# Shaping a minibinder for a DUF1398 domain

How can a small helical protein hold a surface that mixes charges, exposed backbone and aromatic rings? Polar groups that give up water need new partners, while nonpolar ones need a close fit. Here a 76-residue minibinder faces that problem on a DUF1398 domain-containing protein from Actinomycetota. No binder was made or tested; all structures and binding effects are predictions.

Target sequence: MSSAIENLQAAHERAAQLRPRAHGFPLVAEVLRQAGVNRYHHSIPSGTTLYLTDAGAVVMQADPVVSGMTDVAPWNRDALIAAIRTDQAGDTSYSQFTRSCWEAGVVNYDVDLSGRTCTYAGAGGEQYVESYPQVEVDQR

Starting binder: MSVEEKKKKIIELLKDDTKKIGLTVDELEKYADKLEEILGEDKASEKIDELIEMIKEDPNNKKVVLNYLSNLDQPR

The two are predicted to dock like this:
């Protein structure tokens, strides 16, 4: 019985209870940070997330985005930024956001919860880095 | 009202708006079930009441509720 898994499960429950009246990704990230998550890496085609936490590493396996052999789209920074802005506006589902990133040439993204950055990466070593704001989440 | 009846009610309130965020009605149904998996029956029942109340307060909250459901335990 991994305490890292228990911590992540509790974090997801807490985020689900605080939303939607409390906002968006910065809130979810702070809840994860308070639960001991230091960073995580999401592989878009495979749907695999690696969480690195104070209590150990955890893999969460979701449904893959692709099957079989599939070409990676050329990197398109403007399309990626458009996908991010649509997501920030609440105008997309997560599955649509992920598909848009894949079609913009993104193969993975990495979230550093200490530095509050999201790094989107392409197959040719391309990167786009965005910061997100600090938010207050009362833990008492 | 049972949690299953509440799920049906919120799906009915949202079904005509799912395409606006790239979601099918079948996917919406799966997310309503996911909410119960994450929170458990009692807390999910209370959360669904909250979501329905938000929609009654302002129909523009339909987009917020759809976004919330479609992003439950996703990694970001």
């Amino acid at each position: 019985m991994s305490s890292a898994i228990e911590n992540l499960q509790a974090a997801h429950e807490r985020a689900a209870q605080l939303r939607p009246r409390a906002h968006g990704f910065p809130l979810v990230a702070e809840v994860l940070r308070q639960a001991g998550v230091n960073r995580y890496h999401h592989s878009i085609p495979s749907g695999t997330t690696l969480y690195l936490t104070d209590a150990g590493a955890v893999v969460m396996q979701a449904d893959p985005v692709v099957s079989g052999m599939t070409d990676v789209a050329p990197w398109n920074r403007d399309a990626l930024i458009a996908a991010i802005r649509t997501d920030q506006a609440g105008d997309t589902s997560y599955s649509q956001f992920t598909r848009s990133c894949w079609e913009a040439g993104v193969v993975n993204y990495d979230v550093d919860l200490s530095g509050r950055t999201c790094t989107y990466a392409g197959a040719g070593g391309e990167q786009y880095v965005e910061s997100y704001p600090q938010v207050e989440v009362d833990q008492r | 009202m049972s949690v299953e009846e509440k799920k049906k009610k919120i799906i009915e309130l949202l079904k005509d708006d799912t395409k606006k965020i790239g979601l099918t009605v079948d996917e919406l149904e799966k997310y309503a079930d996911k909410l119960e998996e994450i929170l458990g029956e009692d807390k999910a029942s209370e959360k669904i009441d909250e979501l329905i109340e938000m929609i009654k307060e302002d129909p523009n909250n339909k987009k917020v509720v759809l976004n919330y459901l479609s992003n439950l335990d996703q990694p970001r």

Each variant is built on, and compared with, the working design, meaning the best so far. Mutations are always in the binder, and target residues are marked as such.

## 1. D73G

Does D73G, in the binder's C-terminal loop, favour or disfavour binding? It is predicted to favour it. Aspartate and glycine alike only graze target H12 and M60. Nearby, P75 leaves target T49, but two hydrogen bonds appear: S70 to the backbone of target Y94, and R76 to target Y120. Glycine's flexibility may let the tail settle better. D73G enters the working design.

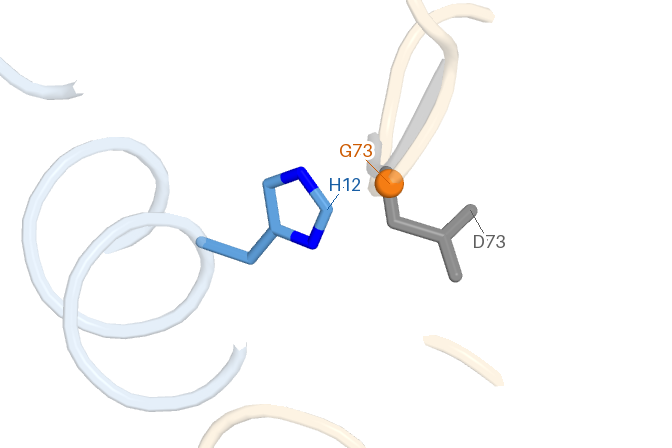
D73G beside target H12, with the old side chain gray, the new one orange and target residues blue. The close-ups each come from a single predicted structure, whose polar contacts are dashed; the description keeps to bonds found in a majority of the models.

## 2. V64E

Does V64E, in helix 4, make this a weaker binder? No, predicted binding is about the same. Glutamate rests against target P20 as valine does, perhaps using its methylene groups. M54 and E57 lose their contacts with target R21 at no evident net cost. Valine stays.

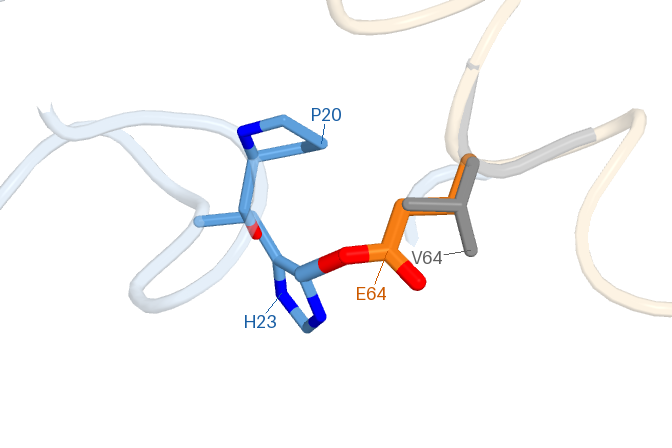
V64E with target P20 and H23.

## 3. L72V

In which direction does L72V, in the C-terminal loop, push binding? Nowhere much, by prediction. Both side chains merely brush target A16, so there is probably little contact to lose by shortening leucine. The mutation is not kept.

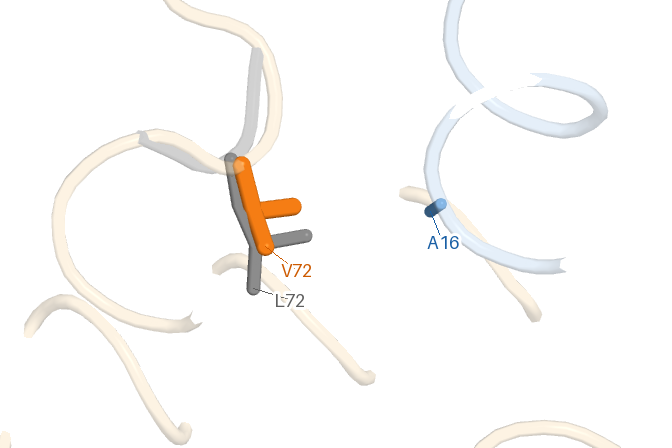
L72V with target A16.

## 4. K43N

With K43N in helix 3, would you expect a stronger or weaker binder? The prediction is much weaker. Lysine forms a salt bridge with target E13 and lies against target Q17, whereas the short, neutral asparagine only skims target Q9. The binder shifts: K47 takes over the salt bridge, and I21 loses its hold on target D91, T92 and S93. K43 appears to help position the whole binder, and it stays.

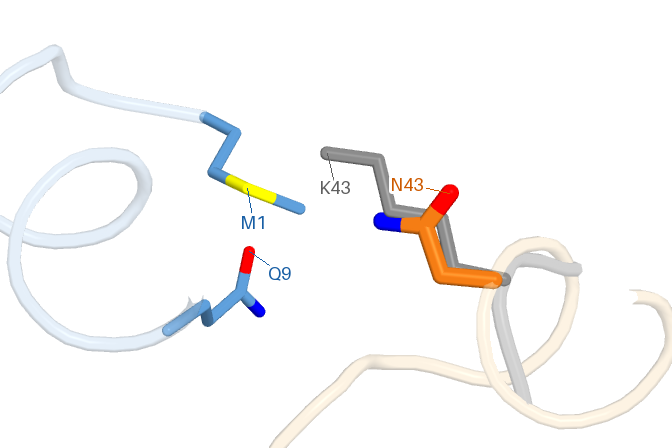
K43N with target M1 and Q9, the old binder overlaid on the new pose.

## 5. K9I

Suppose helix 1 acquires K9I: which way would binding move? It is expected to stay roughly flat. Neither residue makes a lasting contact with the target, which probably explains why trading a charge for a hydrophobic group matters so little. Lysine is retained.

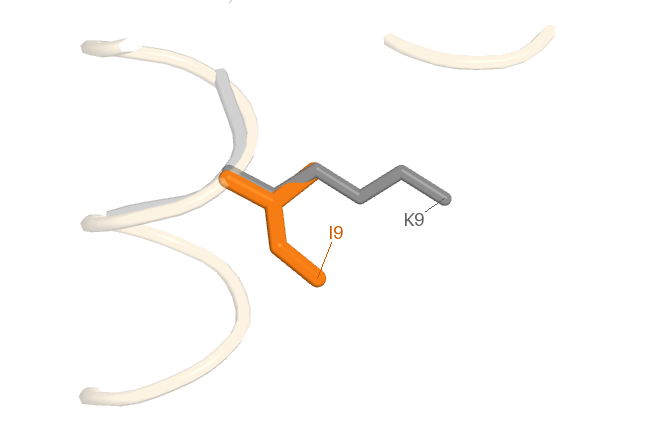
K9I, with no target residue near enough to draw.

## 6. Q74E

What does Q74E, in the C-terminal loop, do to the interaction? It tightens the modelled interaction. Glutamate lies against target Y94 just as glutamine does, so the visible differences are elsewhere. R76 trades its contact with target Y94 for a salt bridge to target E130, and S70 now pairs with target Y94 backbone to backbone. I38 gains contact with target H12, while P75 stops packing against target Y40. The new charge may favour a better arrangement of the tail. Q74E is carried forward.

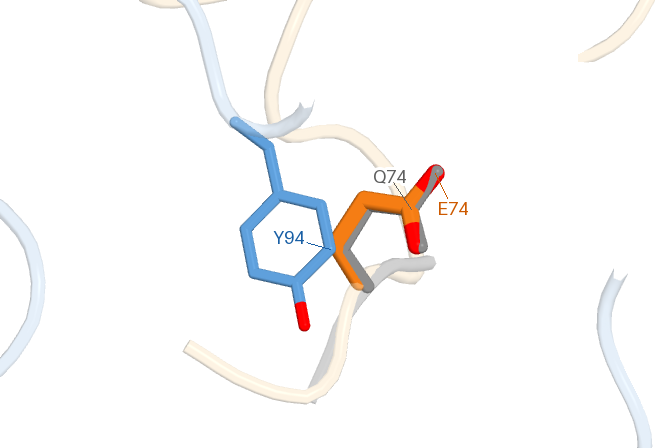
Q74E with target Y94.

## 7. E74I and R76F

Do E74I and R76F, together in the tail, favour or disfavour binding? They strongly disfavour it in the prediction, and the binder can no longer be placed reliably. In the working design, E74 touches target Y94. R76 lies against target F25, F97 and Y109, forms salt bridges with target D87 and E130, and hydrogen-bonds to target Y120. Phenylalanine might suit the aromatic rings but cannot pair with the acids. Still, this variant cannot divide the blame between the mutations, and both are dropped.

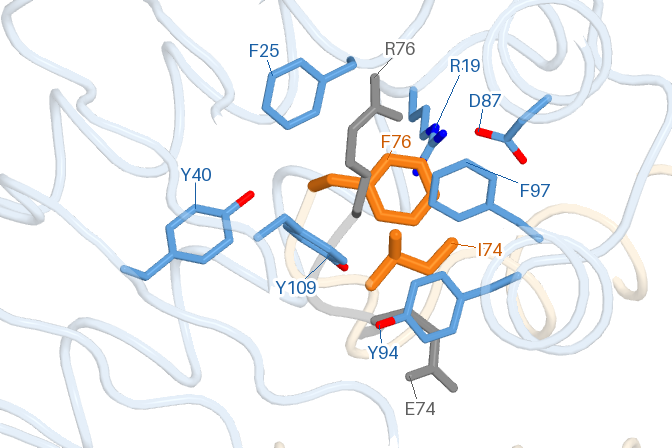
R76F and E74I with target R19, F25, Y40, D87, Y94, F97 and Y109.

## 8. V64E on the current working design

Does V64E weaken the binder now that the tail has changed? No, computed binding is essentially unchanged. Valine now only grazes target P20, and glutamate sits more closely against it. K63 gains a hydrogen bond to the backbone of target A89, while E50 loses its salt bridge with target R21. These changes may offset each other. The working design keeps valine.

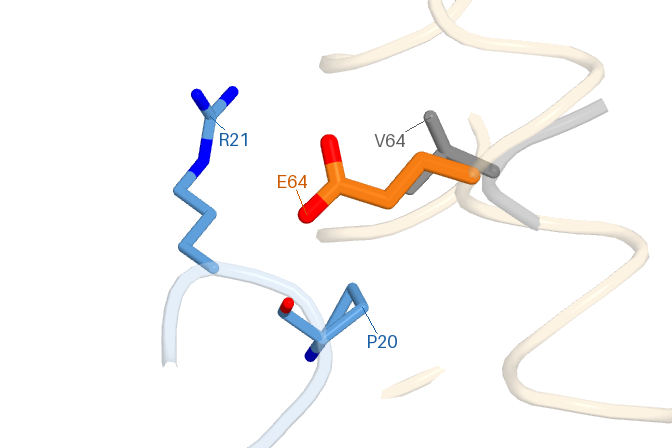
V64E with target P20 and R21.

## 9. L39Y and K43S

In which direction do L39Y in helix 2 and K43S in helix 3 push binding? Sharply downward, by prediction. Leucine fits against target E13, A16 and Q17, but the bulkier tyrosine keeps only the last. Serine retains neither lysine's salt bridge to target E13 nor its contact with target Q17. Some polar contacts form elsewhere, yet K63 also comes near the like-charged target R21. The result echoes K43N, though the tyrosine's share is unknown. Neither mutation is kept.

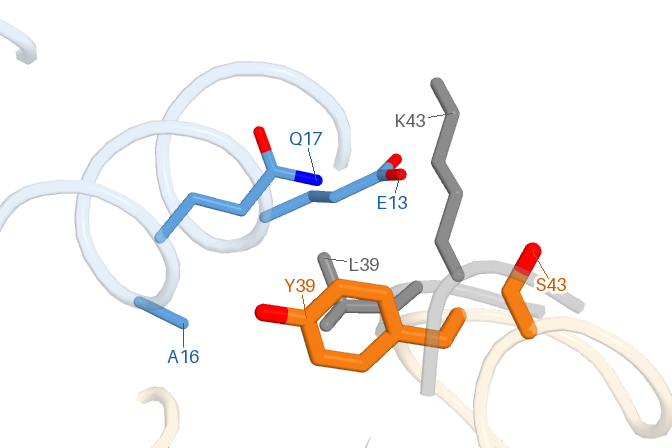
L39Y and K43S with target E13, A16 and Q17.

## 10. I21E

If helix 1 carried I21E, would the binder be stronger or weaker? It is predicted to be far weaker. Isoleucine nestles against target D91, T92 and S93, and its backbone hydrogen-bonds to that serine. Glutamate keeps only a new backbone hydrogen bond to target Q96, and neighbouring G22 and L23 also let go of target S93. A carboxylate is probably a poor substitute for nonpolar packing here, especially beside target D91. Isoleucine remains.

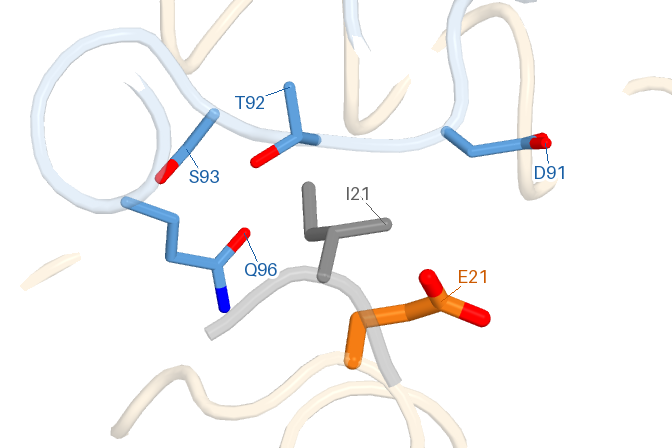
I21E with target D91, T92, S93 and Q96.

## 11. A44G

If the working design acquires A44G in helix 3, where does binding go? Steeply downward, in the model. Neither residue has a persistent target contact, yet the binder shifts much as with K43N, pulling I21 off the target's D91–S93 loop. Contacts at position 44 cannot explain this. Glycine tends to destabilize helices and may unsettle the one carrying K43 and K47. Alanine stays.

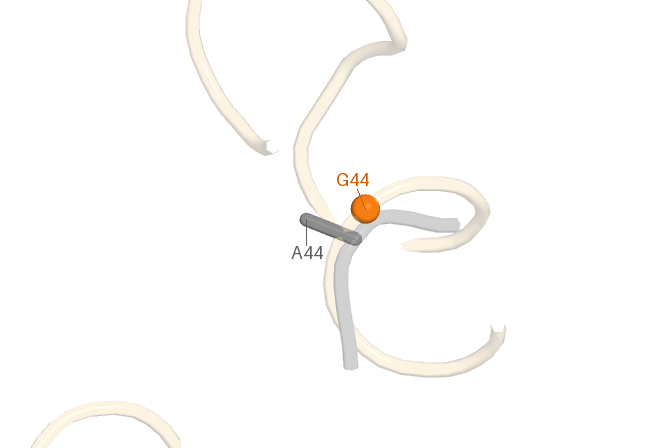
A44G, with the old binder overlaid on the new pose and no target residue near enough to draw.

## 12. S70D and P75E

What do S70D in helix 4 and P75E in the tail do to the interaction? They are predicted to loosen it greatly. Serine touches target S93 and pairs with the backbone of target Y94, while aspartate hardly reaches target S93. Proline rests on target H42 and Y94; glutamate instead hydrogen-bonds to both, and to target T49 and Y51. But the binder shifts, I21 loses its loop contacts, and E37 approaches the like-charged target D63. The new bonds apparently cannot make up for that. Neither mutation can be singled out, and both are discarded.

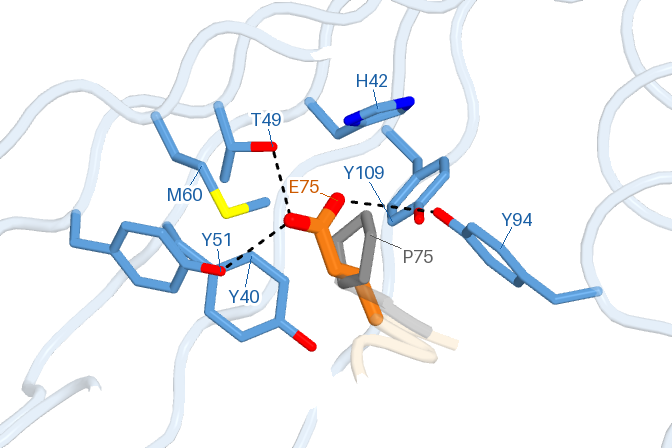
P75E with target Y40, H42, T49, Y51, M60, Y94 and Y109.

## 13. G73E

Does G73E, in the C-terminal loop, favour or disfavour binding? It heavily disfavours predicted binding. Glutamate presses against target H12, which glycine only brushes. However, I38 loses contact with that histidine, R76 loses its salt bridge to target E130, and G22 loses its hydrogen bond to target S93. Glycine outperforms both acids tried here, suggesting that the loop needs flexibility, no negative charge at this spot, or both. Glycine is kept.

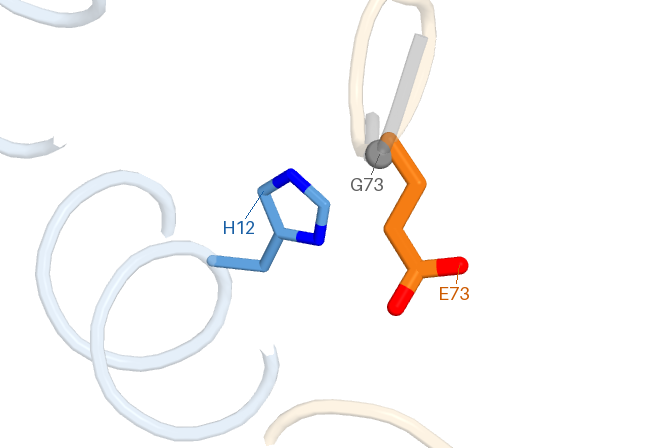
G73E with target H12.

## 14. V64E and N71Y

Do V64E and N71Y, both in helix 4, make this a weaker binder? No, a stronger one is predicted. Asparagine touches only target Y94. Tyrosine spreads across target T92, S93 and Y94 and hydrogen-bonds to target D87, a fitting job for a ring with a polar tip. Glutamate again rests on target P20. R76 regains contact with target Y94, though S70 loses its backbone pairing there. Since V64E alone does little on this same design, the gain most likely comes from N71Y. Both mutations are carried forward.

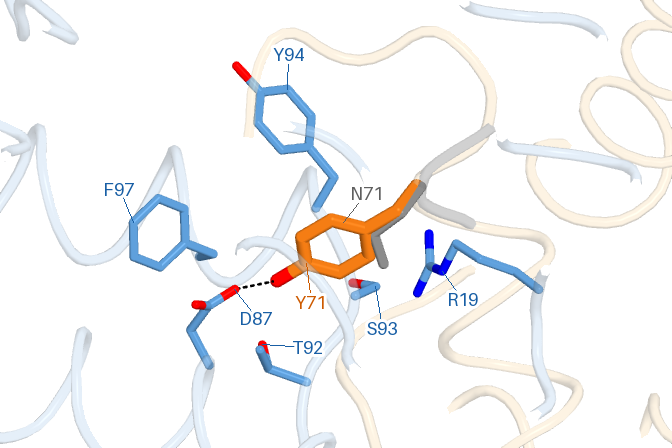
N71Y with target R19, D87, T92, S93, Y94 and F97.

## 15. E74I

In which direction does E74I by itself push binding? Far downward, according to the model. Isoleucine still lies against target Y94, but P75 loses that contact, I38 leaves target H12, and E27 loses a hydrogen bond to target S95. Packing at position 74 seems insufficient, and a branched, nonpolar residue may misalign the tail. Because E74I is so costly here alone, the earlier pairing says little about R76F. Glutamate stays.

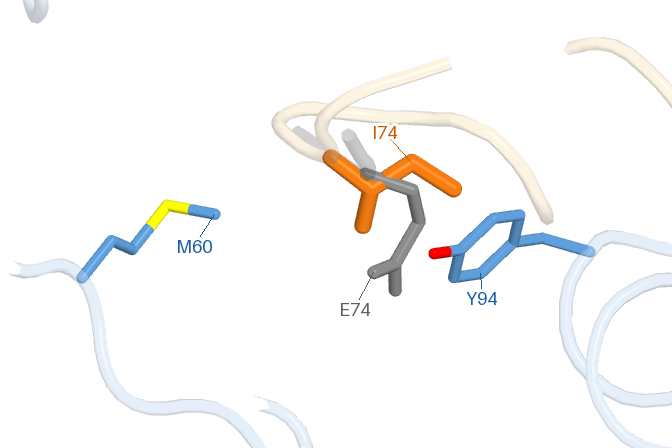
E74I with target M60 and Y94.

## 16. E74Y

With E74Y in the tail, would you call the binder stronger or weaker? Weaker by prediction, though less drastically than with isoleucine. Tyrosine keeps the contact with target Y94 and adds target M60. P75 trades target H42 for target Y40 and Y51, while G22 and E27 lose their hydrogen bonds to target S93 and S95. All four residues seen at position 74 touch target Y94, so glutamate's advantage may lie in its charge. E74Y is not adopted.

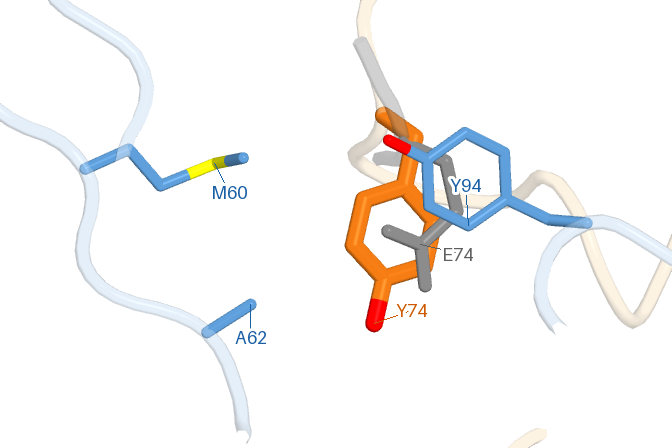
E74Y with target M60, A62 and Y94.

## What the target asks of a binder

The best design is variant 14, which carries V64E, N71Y, D73G and Q74E. It is predicted to bind far better than the starting binder, with a confidently modelled interface.

Final binder: MSVEEKKKKIIELLKDDTKKIGLTVDELEKYADKLEEILGEDKASEKIDELIEMIKEDPNNKKEVLNYLSYLGEPR

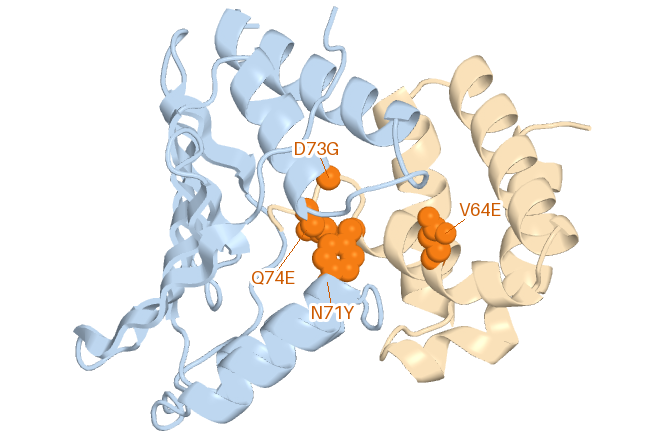
The final complex, with the target pale blue, the binder pale orange and side chains that differ from the start as orange spheres.

The predictions favour a firm hold on the target's D91–Y94 loop, with nonpolar I21 supplying packing and backbone hydrogen bonds, and Y71 offering a ring whose hydroxyl reaches target D87. Along the target's E13–Q17 helix, they favour long, positive K43, backed by helix-forming A44. L39, K47 and Y68 also line this stretch, though none is tested alone.

In the tail, the predictions favour glycine at 73 and glutamate at 74. R76 suits its modelled pocket of aromatic rings and acids, but its own contribution is not isolated. Positions 9, 64 and 72 tolerate the substitutions tried.

The predictions argue against an acid at 21 or 73, a short neutral residue at 43, glycine at 44, and isoleucine or tyrosine at 74. They also disfavour the S70D and P75E pair, whose new hydrogen bonds come with a shift that pulls I21 off the target loop.